# Side chains at the interface of a minibinder and an EthD domain

The target is an EthD domain-containing protein from leotiomyceta.

Target sequence: MKLASLPLTTYGFQLLMFGRRKEGLTPDQYRDHYENVHIPLMKNLTGDTFPLTHVRHYVKRDGPPDFPPAVLMGNQTDFDYDAVAVLTYRDKAHFDANWAFFEDEETSTLIKEDEEKFSAAQSKSLIFAGAGWGLVCFDQRR

Starting binder sequence: SEKEKLEKELEEGMWYLFELPYKYLKILEKGEEDSEEGKKTYAQITNLKIKLEEIYFKIEDMN

Structure prediction before any mutation:
């Protein structure tokens, strides 16, 4: 059921990752790589630590050459991202175990190498844990 | 139908629930989370989450 993966809750441990397509890619190429290459790679690398849900929401865009965002809700004009990934974890321990693969030299290199094929250099993330929000800034190219 | 109306409302609300956190990221980067705008944005995120959960469960009860 599509609605079972509600992107944000009043409780739980969630990570929001805002991603932007690599220069030169179309929105379709970005989505196709994310869905068909990157996600399977992450599942294979992280195994049982993969999030309970990993839902990608792609900004709807019109066609070439500029791929402007479609107007979704009034006149929102600040869509300078192409996707929001919402990751839901059981708790902090589950998140920490998954995140260890991003910190491990070998696996982080494999992750970053794939990210460089489809994603822009800098990503920004928010963690929501319990009643609070915290900024997590990490560089997917580092 | 009532279900279709609620589903549309949930979809629209979900995109606001991405835009508000994205706006809050920019506020955090400026160090302005304690400003009037920062506090308001944080409250809007919290209130919207509650509303969307209510809509989601209402739709689920119709299935």
């Amino acid at each position: 059921m599509k609605l079972a993966s509600l992107p944000l809750t009043t409780y739980g441990f969630q990570l929001l990752m805002f991603g932007r397509r690599k220069e030169g890619l179309t929105p379709d190429q970005y989505r196709d790589h994310y869905e068909n290459v990157h996600i399977p790679l992450m599942k294979n690398l992280t195994g049982d630590t993969f999030p309970l849900t990993h839902v990608r929401h792609y900004v709807k865009r019109d066609g070439p050459p500029d791929f402007p965002p479609a107007v979704l809700m009034g006149n929102q004009t600040d869509f300078d991202y192409d996707a929001v990934a919402v990751l839901t974890y059981r708790d902090k321990a589950h998140f920490d175990a998954n995140w260890a693969f991003f910190e491990d030299e070998e696996t982080s290199t494999l992750i970053k190498e794939d990210e460089e094929k489809f994603s822009a250099a800098q990503s920004k993330s928010l963690i929501f844990a319990g009643a609070g929000w915290g900024l997590v800034c990490f560089d997917q190219r580092r | 139908s009532e279900k279709e109306k609620l589903e549309k409302e949930l979809e629209e609300g979900m995109w606001y629930l991405f835009e508000l956190p994205y706006k809050y990221l920019k506020i955090l980067e400026k160090g302005e989370e304690d400003s009037e705008e920062g506090k308001k944005t944080y409250a809007q995120i919290t209130n919207l989450k509650i509303k969307l959960e209510e809509i989601y469960f209402k739709i689920e009860d119709m299935n």

Every gain, loss and neutral effect described here, like every structure, is a computational estimate rather than a measurement.

## The contact faces of the two helices

What happens when M14T/K49A shortens one side chain on each helix of the starting binder, our first reference?

Result: The pair is computed to be unfavorable. In the reference, binder Met14 rests on target Pro7, and binder Lys49 lies against target Leu8, Thr9 and Phe128. The variant cannot be placed reliably, and the effects of its substitutions cannot be separated.

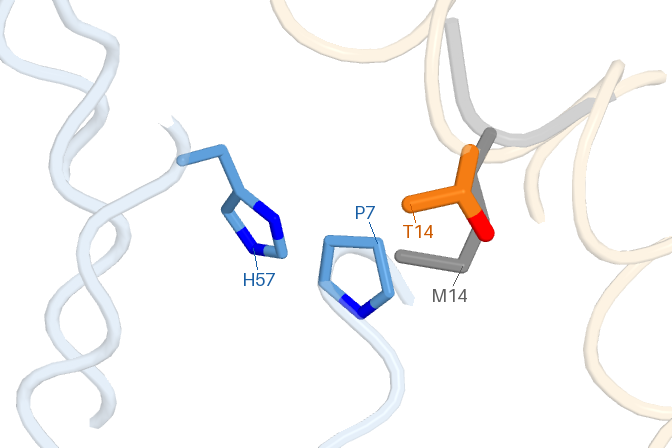
M14T overlaid on the reference pose near target Pro7 and His57, with the old side chain gray, the new one orange and target residues blue. Only one of the repeated predictions is pictured each time, with dashes for its possible hydrogen bonds; only those that persist from model to model count as bonds in the text.

How does F18D/E60S fare, with an acid on the first helix and a serine near the end of the second?

Result: By the model, it is less likely to bind. Binder Phe18 sits among target Pro7, His57, Val84 and Val86, while binder Glu60 only grazes target Met1. No dependable pose emerges, but burying a charge in that largely nonpolar patch is a plausible cost.

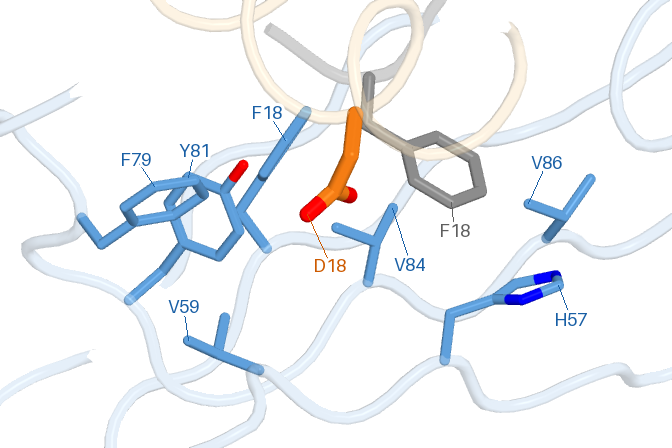
F18D overlaid on the reference pose near target His57, Val84 and Val86.

Can lysine stand in for a first-helix tyrosine, as in Y16K?

Result: The substitution is computed to be unfavorable. Binder Tyr16 leans on target Met73. The lysine's contacts are uncertain, though a flexible, charged chain probably suits methionine less well than an aromatic ring does.

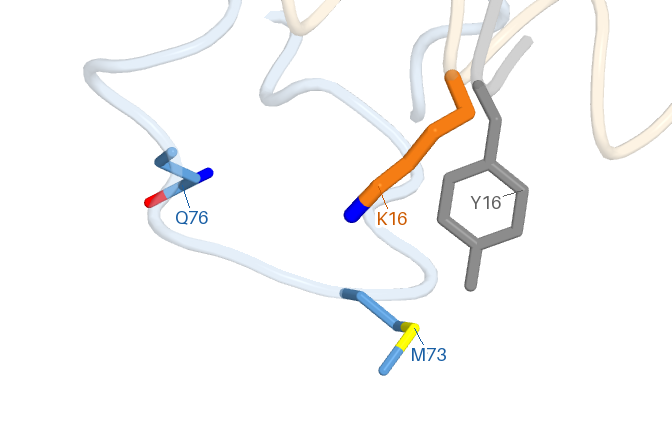
Y16K beside target Met73 and Gln76.

What about Y22D, farther along the same helix?

Result: The model makes binding less likely. Binder Tyr22 contacts target Phe18, Asp80 and Tyr81 and forms a hydrogen bond with that aspartate. The variant has no trustworthy pose; presumably it loses the ring's packing and brings two negative charges together.

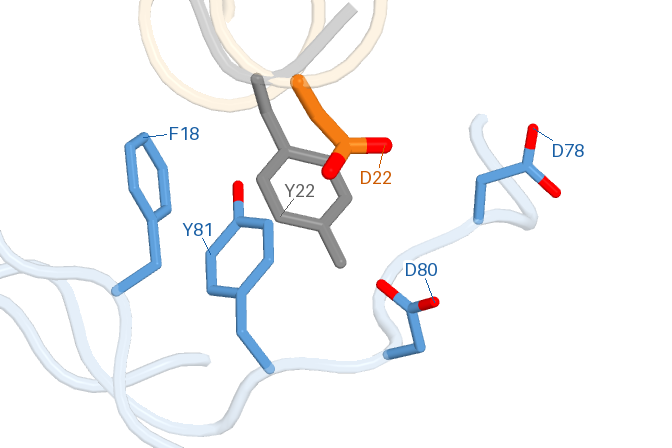
Y22D on the reference pose, with target Phe18, Asp80 and Tyr81.

Suppose the side chains stay hydrophobic but change size: what does F18L/I59W do?

Result: It is computed to be unfavorable. Leucine may cover target Val84 and Val86 less fully than binder Phe18 does, while binder Ile59 has no consistent target contact to lose. Without a clear pose, either change could be responsible.

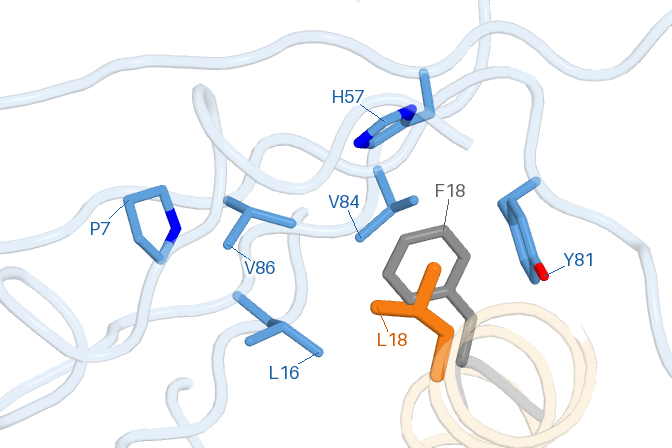
F18L among target Pro7, His57, Val84 and Val86.

What follows from L10W/L17V, which enlarges one first-helix leucine and shrinks another?

Result: This variant is less likely to bind, by the model. Binder Leu10 merely brushes target Leu6, whereas binder Leu17 fits against target Pro7 and Leu8. The new arrangement is unresolved, leaving tryptophan's bulk and valine's weaker preference for helices as possible causes.

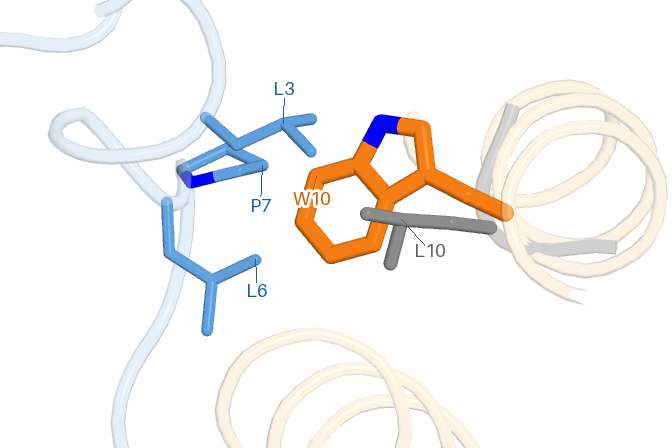
L10W superimposed on the reference pose by target Leu3, Leu6 and Pro7.

Does leucine at binder position 18 behave differently with another partner, in F18L/E60M?

Result: This pair is also computed to be unfavorable, and its placement is uncertain. Binder Glu60 has little contact to give up, unlike the well-surrounded binder Phe18. Two setbacks sharing F18L suggest that the ring matters, although neither isolates it.

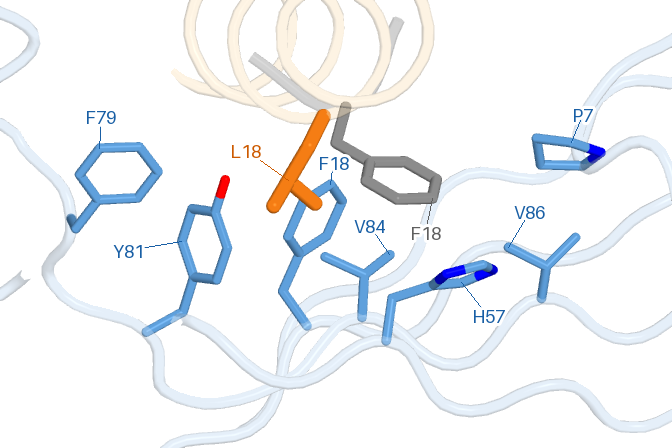
F18L on the reference pose, near target His57, Tyr81, Val84 and Val86.

What does E53M do by exchanging a second-helix acid for a nonpolar chain?

Result: It lowers the modelled likelihood of binding. Binder Glu53 lies along target Thr9 and Thr10 and hydrogen-bonds to the latter's backbone. Methionine's position is unsettled, but its side chain is a poor hydrogen-bond partner, which may explain the loss.

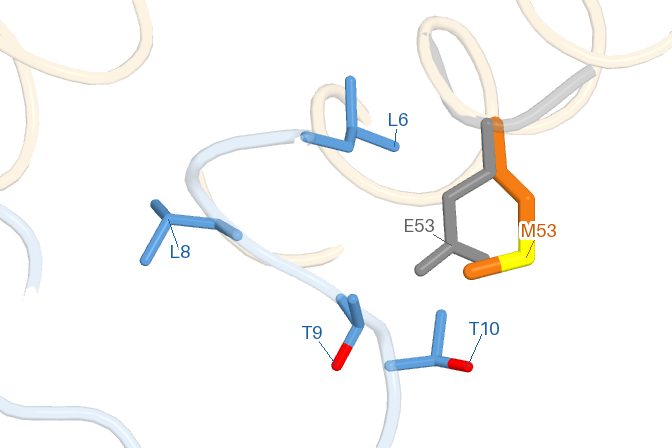
E53M overlaid on the reference pose beside target Thr9 and Thr10.

## The rim of the interface

How does the first helix respond to a polar amide, in L17Q?

Result: The change is computed to be roughly neutral, and the reference stays. Binder Leu17 packs against target Pro7 and Leu8, while the glutamine only skims target Leu6. Binder Trp15 also loses target Tyr58 and Val59, and binder Phe18 loses target Pro7. These thinner contacts do not explain the unchanged outcome.

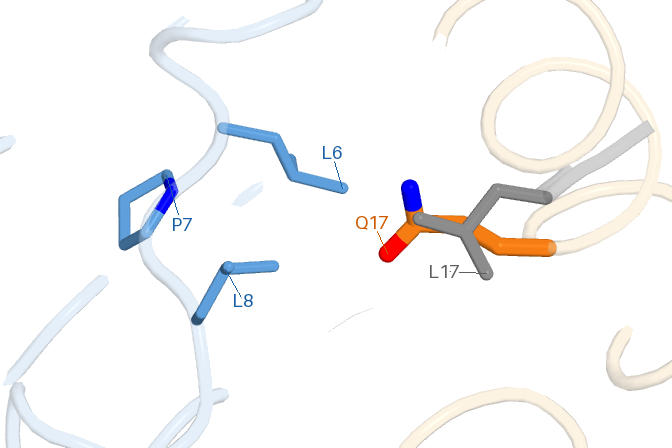
L17Q beside target Leu6, Pro7 and Leu8.

What comes of altering two peripheral glutamates with E12H/E60D?

Result: Binding becomes less likely, by the model. Binder Glu12 and Glu60 hardly reach target Met73 and Met1, respectively. The variant lacks a reliable pose, and such faint contacts offer no explanation.

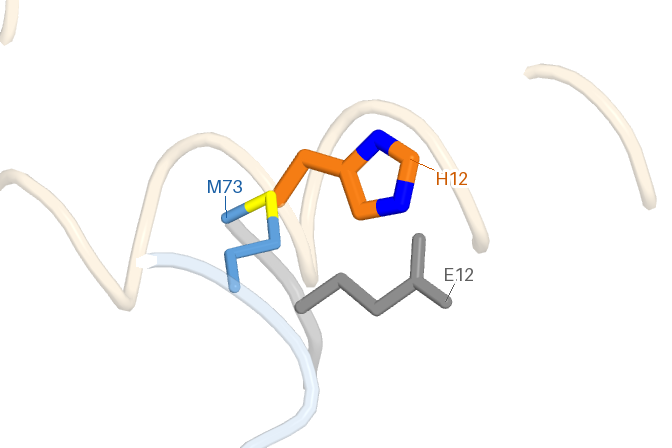
E12H next to target Met73.

And if binder position 60 alone changes, to an aromatic ring in E60Y?

Result: The substitution is computed to be unfavorable. The glutamate only grazes target Met1, and the tyrosine cannot be located with confidence, so the cause is unclear. This cautions against treating the earlier substitutions at position 60 as harmless.

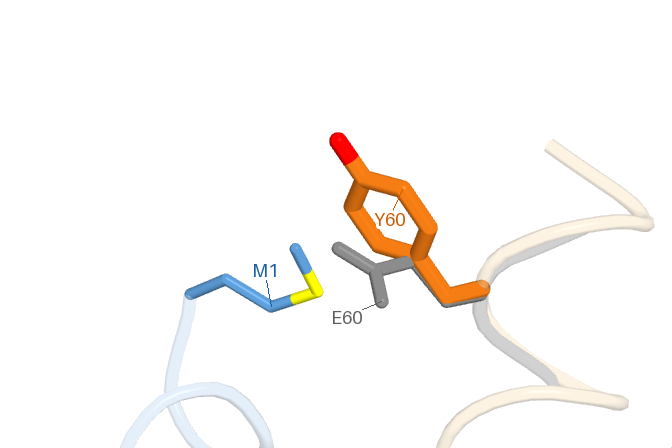
E60Y on the reference pose, near target Met1.

## The surface facing the target's strands

What is the effect of trimming a first-helix leucine to a methyl group with L25A?

Result: The model finds the variant less likely to bind. Binder Leu25 spans target Phe18, Leu126 and Leu135. No firm pose is predicted, but alanine is probably too short to cover this hydrophobic patch.

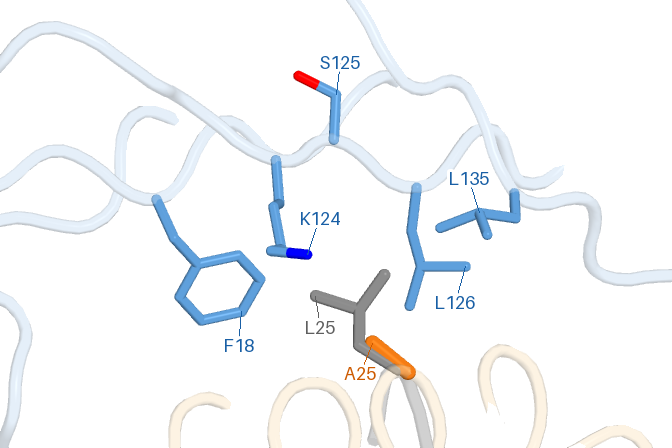
L25A superimposed on the reference pose by target Phe18, Leu126 and Leu135.

How does a long, positively charged chain fare at binder position 18, in F18K?

Result: It is computed to be unfavorable, with no secure placement. This single substitution removes the ring lying against target Pro7, His57, Val84 and Val86. A preference for a broad, nonpolar ring would fit the aspartate, leucine and lysine variants alike.

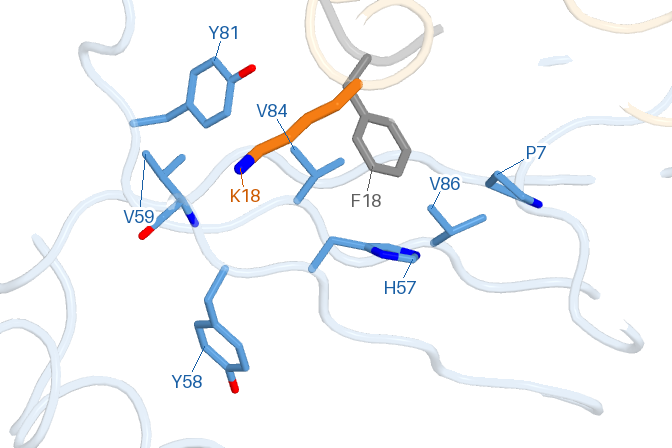
F18K on the reference pose, among target Pro7, His57, Val84 and Val86.

What if both helices gain an aromatic residue, through L10W/I45F?

Result: By the model, the pair makes binding less likely. Binder Ile45 meets target Trp133, and binder Leu10 lightly touches target Leu6. The new contacts are unknown, and either ring might crowd its neighbors. L10W has now appeared in two unfavorable pairs, but never alone.

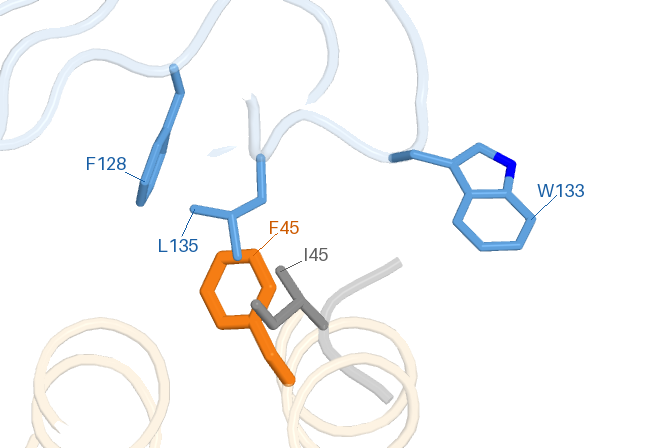
I45F near target Phe128, Trp133 and Leu135.

What happens when P21A replaces the proline within the first helix?

Result: The substitution is computed to be strongly favorable, and this variant becomes the reference. Binder Pro21 presses on target Leu16, whereas alanine only brushes target Leu16, Phe18 and Leu126. Binder Phe18 now reaches target Leu16, although binder Tyr56 loses its hydrogen bond to the backbone of target Leu3. Proline lacks the amide hydrogen that helical bonding uses, so alanine may allow a more regular helix that seats its neighbors better.

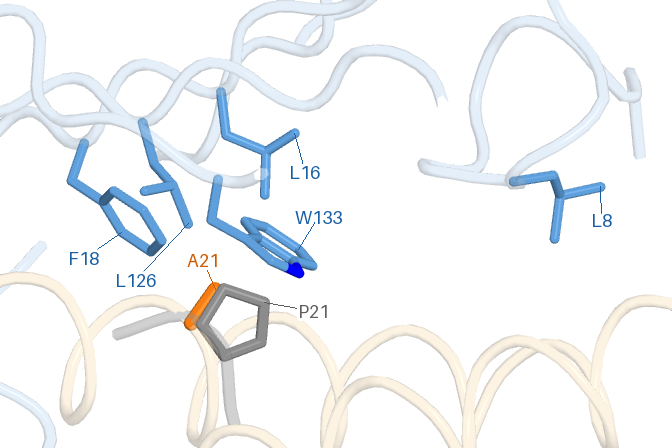
P21A facing target Leu16, Phe18 and Leu126.

With Ala21 carried forward, how does W15E/K49L fare, adding one charge and removing another?

Result: The variant is far less likely to bind, by the model. Binder Trp15 covers target His57, Tyr58, Val59, Met73 and Phe79, while binder Lys49 now contacts target Leu8 and Trp133. No convincing pose remains. Losing the broad indole surface is a plausible cause, but the leucine may contribute.

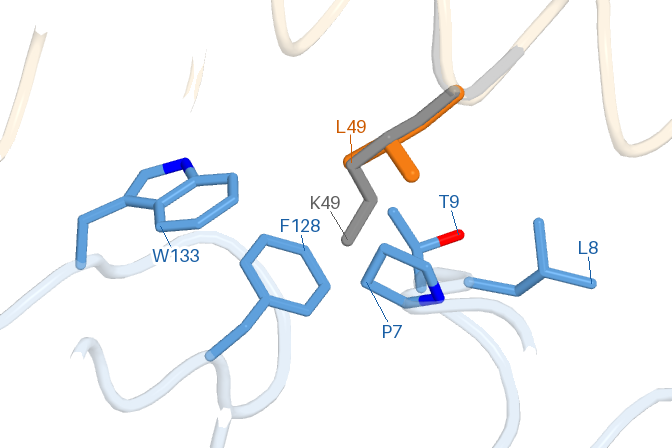
K49L overlaid on the reference pose near target Leu8 and Trp133.

What does A21K/L25A do, lengthening one side chain and shortening another a helical turn away?

Result: It is computed to be strongly unfavorable. Binder Ala21 faces nonpolar target residues, and binder Leu25 contacts target Phe18, Lys124, Leu126 and Leu135. The variant's geometry is uncertain. L25A was already unfavorable alone, and lysine may add a poorly accommodated charge.

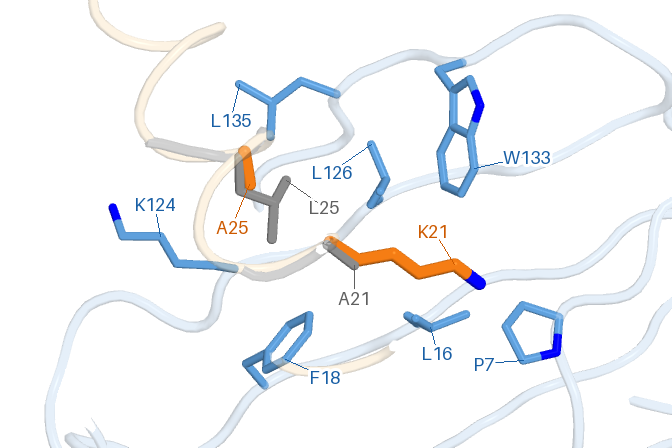
A21K/L25A on the reference pose, with target Leu16, Phe18, Leu126 and Leu135.

What about L25I/K49A, which moves a side-chain branch on the first helix and trims a lysine on the second?

Result: The pair is computed to be favorable and becomes the reference. Binder Ile25 keeps the leucine's partners and adds target Ser125, while binder Ala49 scarcely reaches target Leu8. Binder Ala21, Tyr22 and Ile45 gain packing against target Phe18, Lys124 and Phe128, respectively. In exchange, binder Tyr22 loses its hydrogen bond to target Asp80, and binder Glu29 its packing against target Lys124. The helices may settle more closely overall, but neither substitution can be credited alone.

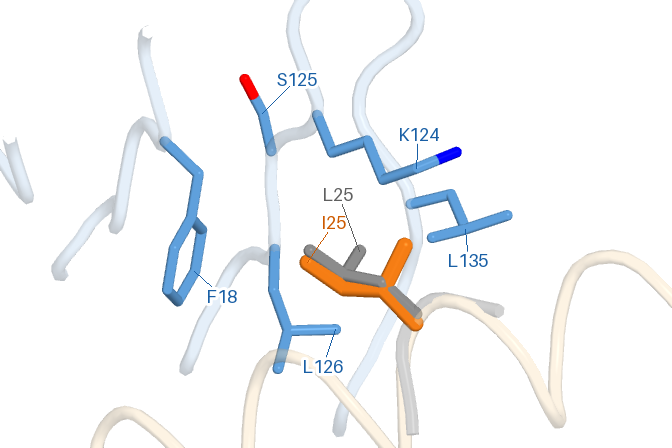
L25I among target Phe18, Lys124, Ser125, Leu126 and Leu135.

## The interface as a whole

The best design carries P21A/L25I/K49A and, by the model, is far more likely to bind than the starting binder, with a confidently predicted interface.

Final binder sequence: SEKEKLEKELEEGMWYLFELAYKYIKILEKGEEDSEEGKKTYAQITNLAIKLEEIYFKIEDMN

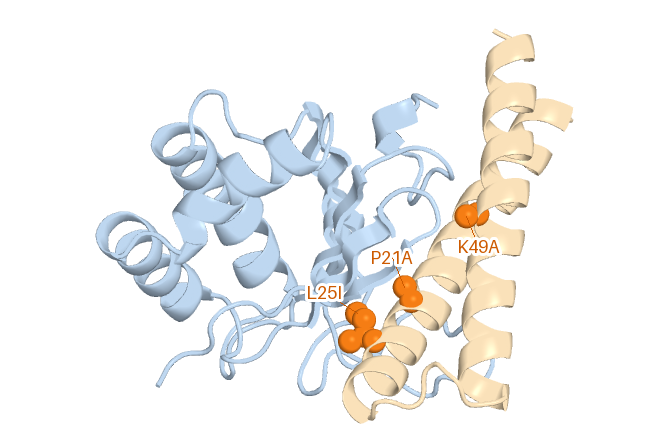
The final complex, with the target pale blue, the binder pale orange and the side chains changed by P21A/L25I/K49A as orange spheres.

The predictions favor a first helix with large hydrophobic side chains around a small one. Binder Trp15 covers target His57, Tyr58 and Val59, and binder Phe18 lies against target Pro7, Leu16, His57, Val84 and Val86. Binder Tyr22 and Ile25 share target Phe18, with the isoleucine extending to target Leu126 and Leu135. Among them, alanine in place of proline at binder position 21 gives the clearest predicted gain.

On the second helix, the favored design sets binder Tyr42 and Ile45 against target Trp133 and accepts alanine at position 49, at least alongside Ile25. Polar links complete the modelled interface: binder Glu53 hydrogen-bonds to target Thr10, binder Tyr56 to the backbone of target Met1 and Leu3, and first-helix Glu29 forms a salt bridge with target Lys124.

The predictions argue against proline at binder position 21, lysine at 16 or 18, aspartate at 22, alanine at 25, methionine at 53 and tyrosine at 60. Charges at binder positions 15 and 21 also look risky, though that evidence comes only from paired substitutions.